Fitting a helical minibinder to a bacterial cupin

A binder for this site on a bacterial ChrR-like cupin domain-containing protein faced a mixed surface. Acidic side chains and exposed backbone, which are costly to strip of water, lay beside aliphatic side chains that favor burial. An 80-residue helical minibinder had to accommodate both kinds of chemistry across a patch of loops and strands.

Target sequence: MTNTTQPTTDTTHTTHSTDAAAPAGGQVPGYAWAAVQDAPARTLFPGIRLRSLWSGENGATAHVVEMDPGACWEGIDVHEPGPEEVFVVSGVFNDGERDYPAGTFLHAPAGSSHIPQTTTGCTIFVFYPEG

Starting binder sequence: QSMEELLEALIKVYEEFAEEARKAKPEEFPEIKSKFRKKLNDLYLKMRRKNPSREEEKKFIKLHNELFEEMKELVKELEQ

Folding the sequences together gives this model.
């Protein structure tokens, strides 16, 4: 079969060049994607907003957290039931002890804790592989 | 400082906060809350450095977060 019958839409022609225009929370065969600017914000604390990007069938979730300058979590944040993966997108994130500039990845083991805060403001990506 | 002393210290920090807040003008509350948060952060770091048992850690975190909620409620009451 020389004409493999692959649809013209399943290949490299539609790869990443259109991600910026993709609708928030959309899903196509094989991919799920969301644009941060289109994800609804929920205020967690004064100066701290969460935008949910994706939820998986196994309970995994992905979010962006936006923190204004001077924002601080209201209490100790405990990572349960599972670990938390963090990537600092912009600004400087502080866990109560250390500053992490943009471009930093953190793995927080299940059961660990921190007090998220920032002097400068920051945006972080947060992934909960087990919810 | 023992874990029990850290728990007592959490309570004393809240008591100091409440005393200051009741004497203060509402425009001073942000600075007083900032002081409270810094003292609580210091106690949290001390707790972590003691490598407490899981049960001791949960007890500290529970009390810490309860006192934070009490601070918020007190400020709300005083601003009325």
């Amino acid at each position: 079969m020389t004409n493999t019958t692959q649809p013209t839409t399943d290949t490299t022609h539609t790869t990443h060049s259109t991600d910026a225009a993709a609708p928030a929370g959309g899903q196509v065969p094989g991919y799920a994607w969301a644009a941060v600017q289109d994800a609804p914000a929920r205020t967690l604390f004064p100066g701290i907003r969460l935008r949910s990007l994706w939820s998986g069938e196994n309970g995994a979730t992905a979010h962006v957290v936006e923190m204004d300058p001077g924002a601080c979590w209201e209490g100790i944040d405990v990572h349960e039931p599972g670990p938390e993966e963090v990537f600092v997108v912009s600004g400087v994130f502080n866990d109560g002890e250390r500053d992490y500039p943009a471009g930093t990845f953190l793995h927080a083991p299940a059961g660990s804790s921190h007090i998220p805060q920032t002097t400068t403001g920051c945006t972080i990506f947060v992934f909960y592989p087990e919810g | 400082q023992s874990m029990e002393e850290l728990l007592e210290a959490l309570i004393k920090v809240y008591e100091e906060f409440a005393e200051e807040a009741r004497k203060a003008k509402p425009e001073e509350f942000p600075e007083i809350k900032s002081k409270f948060r810094k003292k609580l952060n210091d106690l949290y770091l001390k707790m972590r450095r003691k490598n407490p048992s899981r049960e001791e850690e949960k007890k500290f975190i529970k009390l810490h977060n309860e006192l934070f909620e009490e601070m918020k409620e007190l400020v709300k009451e005083l601003e009325q």

All structures and binding effects described here came from prediction, not from measurement.

From the binder's second helix, Tyr44 lay against target Ile76, Ser113, His114 and Ile115, while binder Arg48 and Arg49 formed salt bridges with target Glu97. From the third helix, Phe60, Ile61, His64 and Asn65 gathered around target Ile76, and binder Lys72 paired with target Glu74. A script chose the replacements, always in the binder, and made each variant from the current lead, initially the starting design.

The Arg49→Lys, Glu57→Leu variant was predicted to bind far less avidly than the current lead and was discarded. Binder Arg49 had paired with target Glu97, whereas Glu57, on the third helix, had only grazed target Gly111 and Ser113. Lysine keeps the charge but lacks arginine's broad hydrogen-bonding group. No reliable bound arrangement emerged, however, so neither replacement could be singled out.

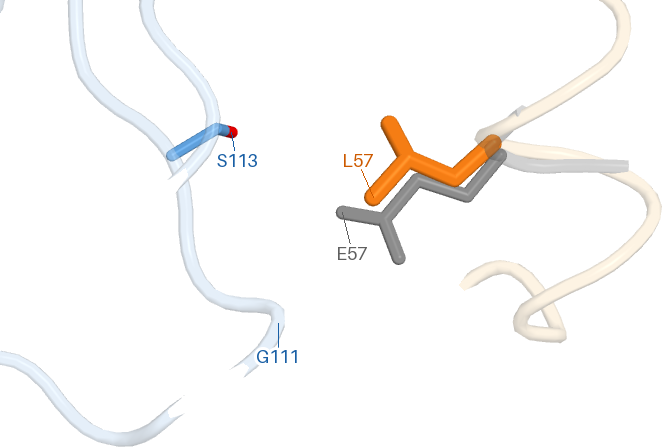
Glu57→Leu is shown near target Gly111 and Ser113, with the variant laid onto the earlier pose, the old side chain gray, the new one orange and target residues blue. In every panel, a dashed line is a polar contact in that particular model; the text follows the consensus of the predictions, so the two can differ.

When Tyr44→Gly, Leu45→Tyr and Phe60→Ser were introduced, predicted binding was greatly weakened, and the current lead stayed. The binder could no longer be placed with confidence. Glycine removed the ring and hydroxyl that had engaged the target strand at Ser113, serine removed a ring from target Ile76, and tyrosine added bulk where leucine had met target Glu97. Lost aromatic packing was a plausible cause.

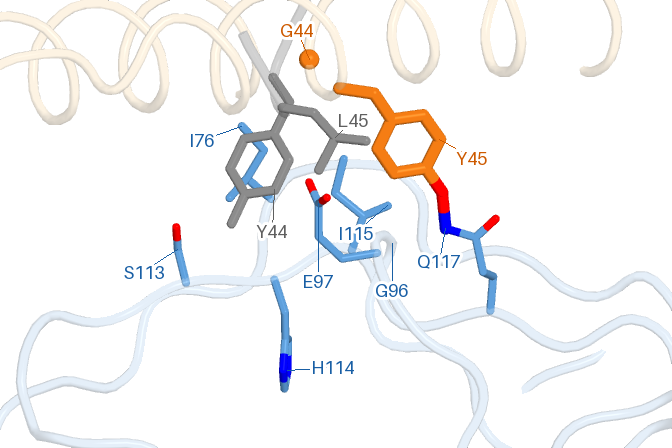
Tyr44→Gly and Leu45→Tyr are shown with target Ile76, Glu97, Ser113, His114 and Ile115.

The Ile61→Trp, Lys72→Asn variant was expected to bind much less tightly and was set aside. Binder Ile61 had rested on target Ile76 and Val78, where an indole might not fit, and neutral asparagine could not reproduce lysine's salt bridge with target Glu74. Without a dependable model of the complex, both explanations remained inferences.

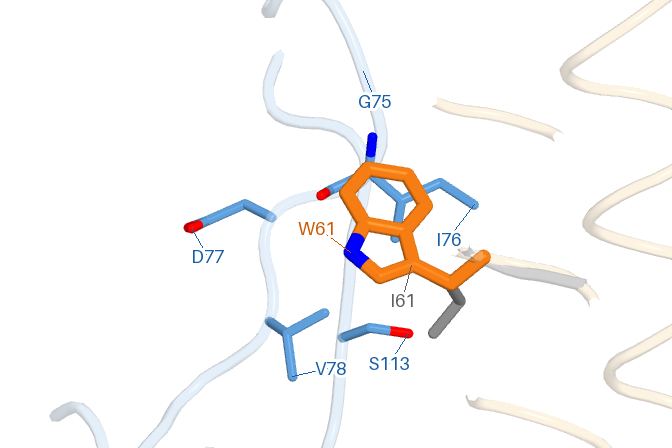
Ile61→Trp is shown on the earlier design's pose, near target Gly75, Ile76, Asp77, Val78 and Ser113.

The variant combining Leu45→Phe and Phe68→Ile gave a predicted gain in affinity and became the current lead. Leucine had touched only target Glu97, but phenylalanine also reached Gly96 and Ile115. On the third helix, position 68 exchanged contact with target Glu74 for Gly75, perhaps a better neighbor for a nonpolar group. Binder Arg37 now met target Glu74, and binder Asn41 traded its hydrogen bonds to target Gly96 and Gln117 for packing against Ile115. Binder Tyr44 lost its bond to the target His114 backbone. The added packing may have outweighed these losses.

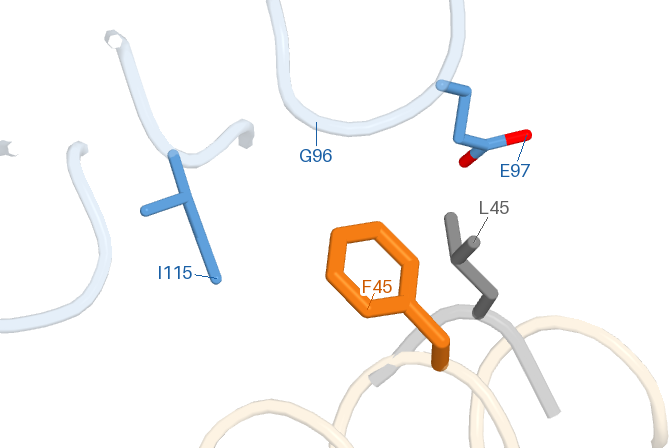
Leu45→Phe is shown with target Gly96, Glu97 and Ile115.

With Lys33→Phe, Phe45→Leu and Arg48→Lys, all on the second helix, the modelled grip was tighter than before, and all three were carried forward. Position 33, previously without a steady partner, laid its new ring against target Glu74, and binder Arg37 reached target Cys72. The restored Leu45 merely brushed target Gly96 and Glu97, while Lys48 gave up arginine's salt bridge to target Glu97 and hydrogen bond to the Ser113 backbone. Contact near target Glu74 may therefore have mattered more than contact at Glu97, although no replacement was tested alone.

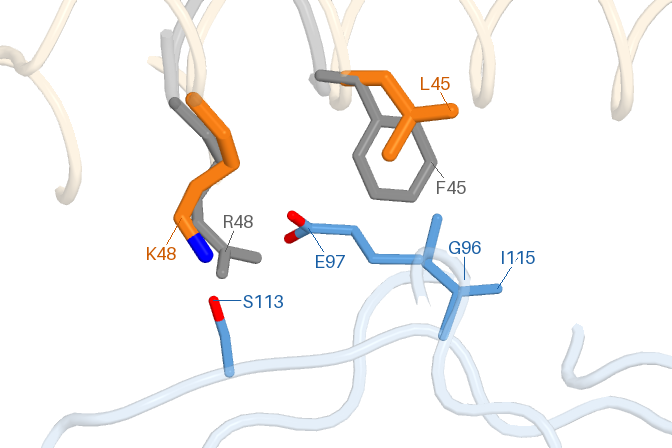
Phe45→Leu and Arg48→Lys are shown with target Gly96, Glu97, Ser113 and Ile115.

The Leu45→Asn, Ile61→Val variant was predicted to bind less avidly and was not kept. Position 45 remained at the fringe of target Gly96 and Glu97, valine still touched target Ile76, and binder Glu57 gained a hydrogen bond to target Ser113. Both replacements reduced nonpolar surface, but the contacts did not explain the decline.

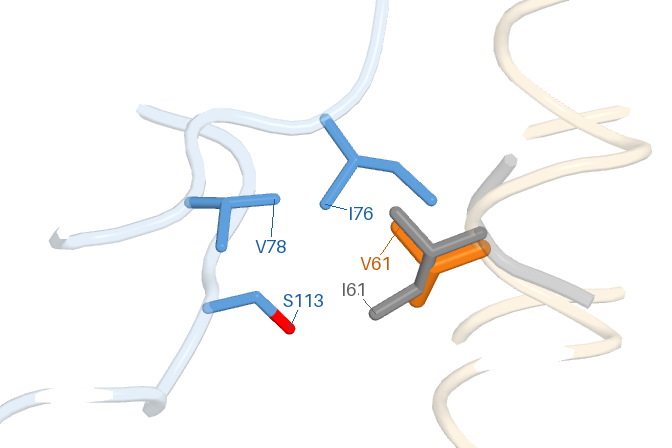
Ile61→Val is shown with target Ile76, Val78 and Ser113.

When Arg37→Leu and Arg54→Ser were introduced, computed binding was weakened, so both arginines stayed. The long Arg37 side chain had spanned target Cys72 and Glu74, whereas leucine reached only Glu74. On the third helix, serine lost Arg54's glancing contact with target Ala110 and Gly111. Shorter reach may have cost more than binder Asn65 recovered by touching target Gly75.

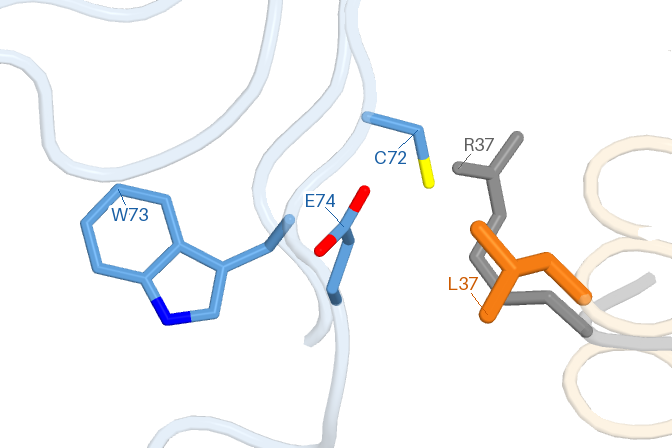
Arg37→Leu is shown with target Cys72, Trp73 and Glu74.

The Ser34→Val, His64→Phe variant was expected to bind more tightly and became the current lead. Histidine had contacted target Ile76, and phenylalanine covered both Gly75 and Ile76. A nonpolar ring suits such a spot, because glycine lets it approach the backbone beside an aliphatic neighbor. Position 34 made no lasting target contact before or after, though an indirect contribution could not be excluded.

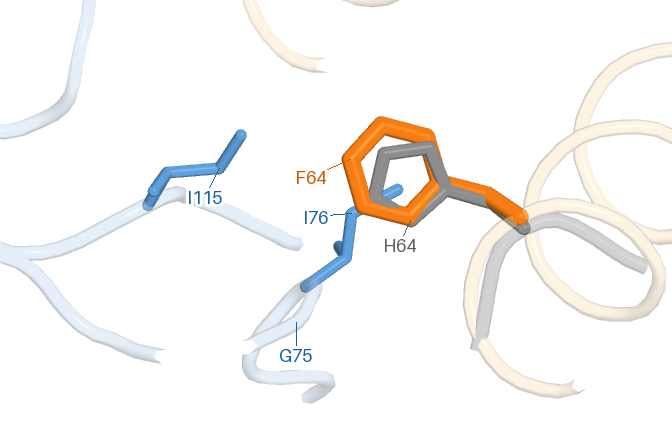
His64→Phe is shown with target Gly75, Ile76 and Ile115.

The variant combining Asn41→Trp and Ile61→Leu gave a large predicted loss of affinity and was dropped. It had no trustworthy placement on the target. Tryptophan may have crowded the space where binder Asn41 met target Ile115, and leucine, branching differently from isoleucine, may have fitted target Ile76 and Val78 poorly.

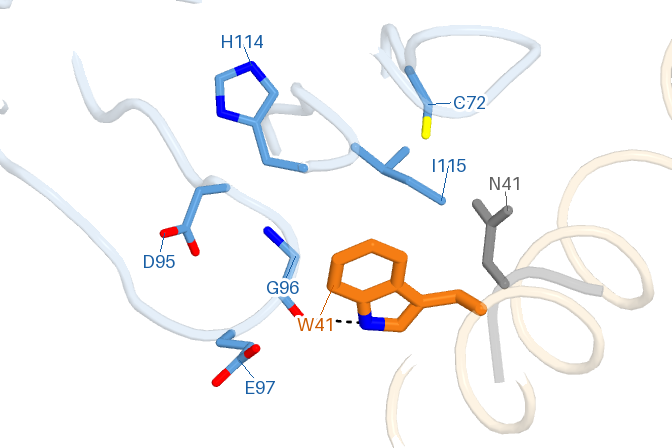
Asn41→Trp is shown with target Cys72, Asp95, Gly96, Glu97, His114 and Ile115.

With Phe60→Val and Asn65→Tyr, the modelled grip was far looser than before, and neither was retained. Binder Phe60 had only skimmed target Ile76, but binder Asn65 had both packed against it and hydrogen-bonded to its backbone. A long phenol could probably not mimic that compact amide, although the variant's bound position was too uncertain to confirm this.

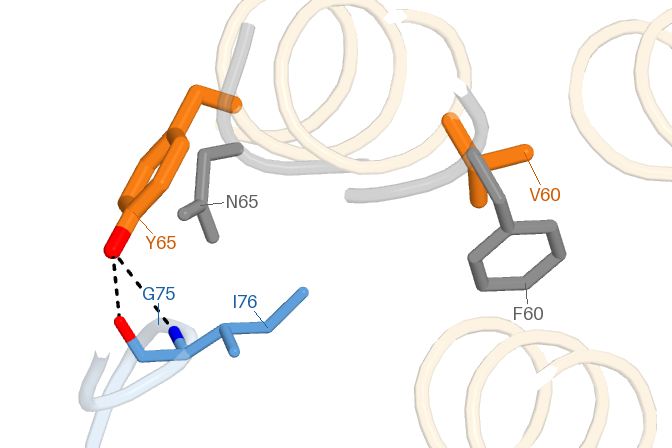
Asn65→Tyr and Phe60→Val are shown with target Gly75 and Ile76.

The Asn41→Lys, Phe64→Asn variant was predicted to bind far less avidly and was rejected. Lysine kept the contact with target Ile115 and added a hydrogen bond to Gln117. Asparagine still touched target Ile76 but left Gly75 uncovered, and binder Arg37 lost target Cys72. New contacts from binder Glu57 and Phe60 did not compensate. The result was consistent with a useful ring at position 64, without isolating it.

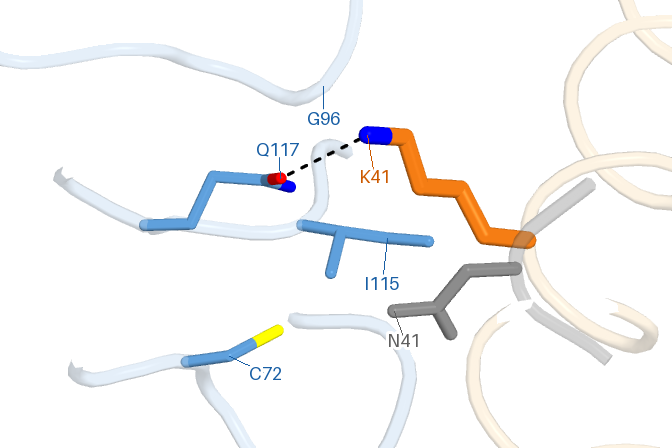
Asn41→Lys is shown with target Cys72, Gly96, Ile115 and Gln117.

When Asn41→Gly, Glu57→Trp and Lys72→Asn were introduced, predicted binding was sharply weakened, leaving the current lead in place. Glycine, a poor helix former, lost target Ile115, and asparagine offered target Glu74 a hydrogen bond instead of a salt bridge. Tryptophan bonded to target Ser113, while binder Tyr44 lost its bond to that side chain. Binder Phe33 and Asn65 also lost packing, although Lys48, Phe60 and Phe64 gained contacts. The rearrangement apparently exchanged valuable interactions for lesser ones.

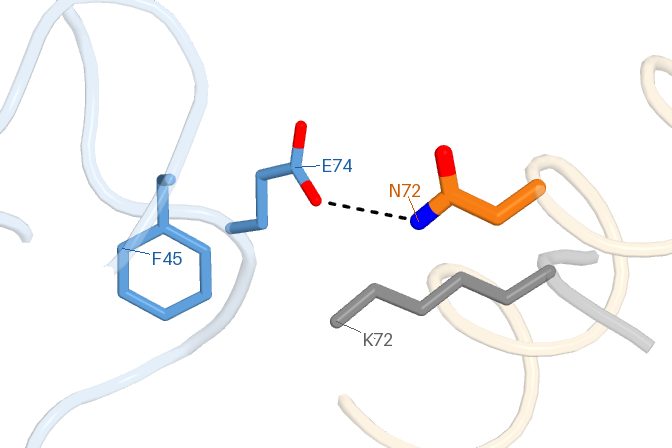
Lys72→Asn is shown with target Phe45 and Glu74.

The Glu19→Lys, Phe33→Tyr, Phe36→Tyr variant was expected to bind less tightly and was not adopted. Binder positions 19 and 36 stayed out of steady contact. Tyr33 added a hydrogen bond to target Glu74, and binder Arg37 formed a salt bridge there while leaving target Cys72. Binder Lys72 lost its packing against Glu74. Extra polar partners for this carboxylate may simply have displaced useful packing.

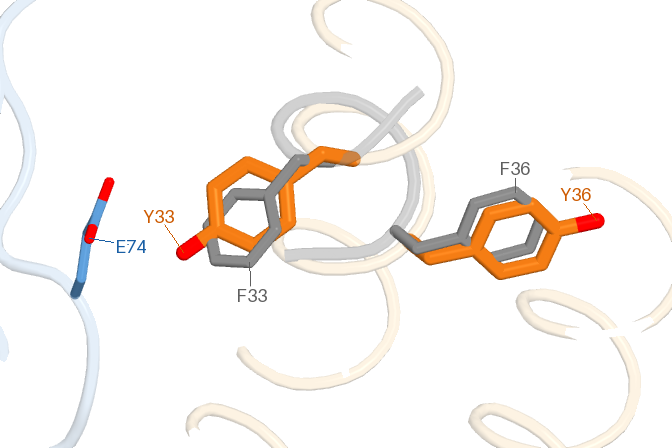
Phe33→Tyr and Phe36→Tyr are shown with target Glu74.

The variant combining Phe33→His and Ile61→Val gave a large predicted loss of affinity and was discarded. Histidine still lay against target Glu74, while valine kept target Ile76 but missed Val78. Binder Arg37 lost target Cys72, and binder Lys72 lost both its packing and its salt bridge with Glu74. As in the earlier Val61 variant, binder Glu57 bonded to target Ser113. The wider erosion of contacts may explain the steeper decline here.

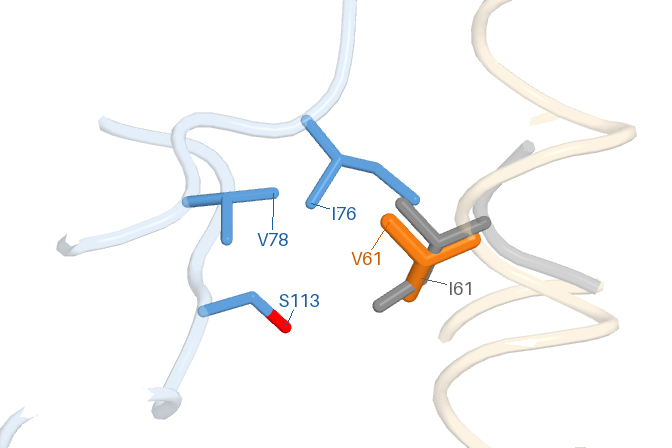
Ile61→Val is shown beside target Ile76, Val78 and Ser113.

With Gln1→Leu and Pro26→Lys, the modelled grip was about the same as before, and the current lead was retained. Neither the binder's first residue nor position 26 on its second helix had a steady target partner in either form, which probably explained the indifference.

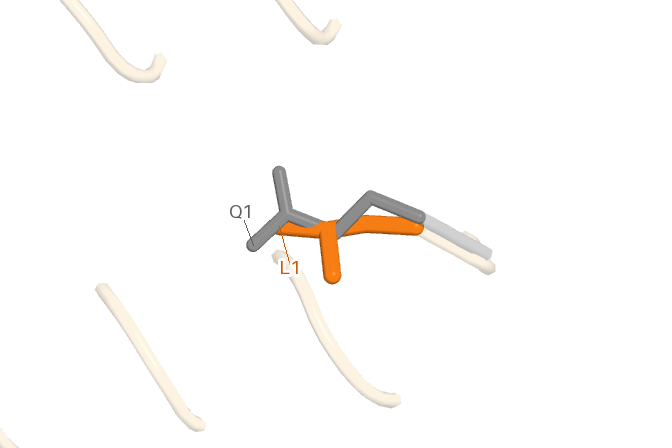
Gln1→Leu is shown, with no target residue near enough to draw.

The Phe36→Tyr, Lys59→Glu variant was predicted to bind about as avidly as the current lead and was not carried forward. These positions, on the second and third helices, made no lasting target contact before or after, so even a charge reversal appeared to be tolerated.

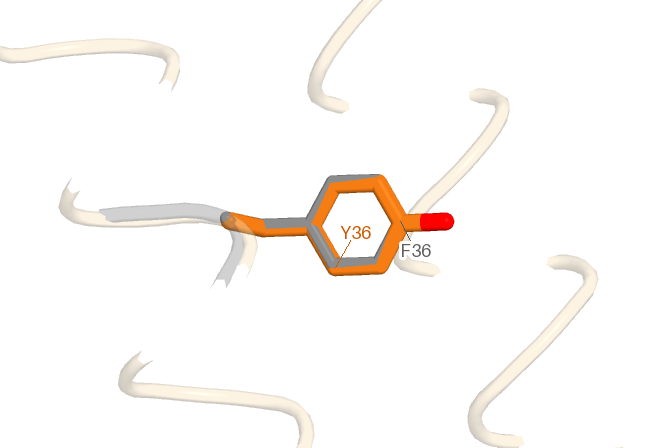
Phe36→Tyr is shown, with no target residue close enough to appear.

The best design overall thus carried Lys33→Phe, Ser34→Val, Arg48→Lys, His64→Phe and Phe68→Ile. It was predicted to bind far better than the starting design, through a confidently modelled interface.

Final binder sequence: QSMEELLEALIKVYEEFAEEARKAKPEEFPEIFVKFRKKLNDLYLKMKRKNPSREEEKKFIKLFNELIEEMKELVKELEQ

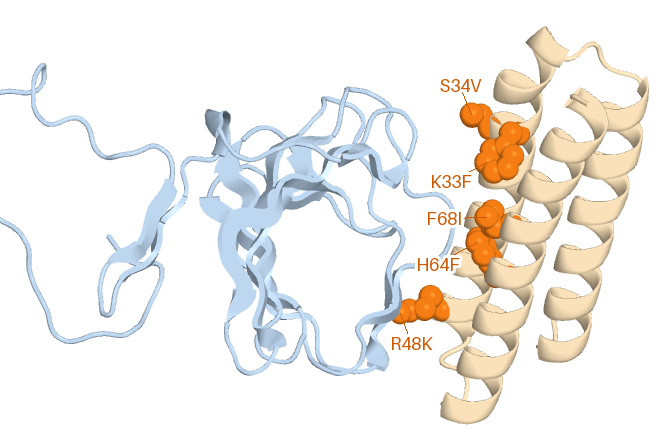
The final complex is shown with the target pale blue, the binder pale orange and the side chains that differ from the start as orange spheres.

The predictions favored a binder that enclosed the target loop from Cys72 to Ile76 and reached the nearby Ser113 and Ile115. On the binder's third helix, this meant isoleucine at 61 against target Ile76 and Val78, a nonpolar ring at 64 over Gly75 and Ile76, a small amide at 65 for the Ile76 backbone, and a positive charge at 72 for Glu74. On the second helix, it meant phenylalanine at 33 against target Glu74, a long arginine at 37 reaching Cys72, a compact asparagine at 41 against Ile115, and tyrosine at 44 to pack on Ile76 and Ile115 while bonding to Ser113.

Because replacements came in groups, these preferences remained inferences. The predictions disfavored variants that put tryptophan at binder position 41 or 61, reshaped Ile61, enlarged Asn65, removed the ring at 44 or 64, or neutralized Lys72. They tolerated losing the binder Arg48 salt bridge to target Glu97, and they generally preferred close packing to additional hydrogen bonds.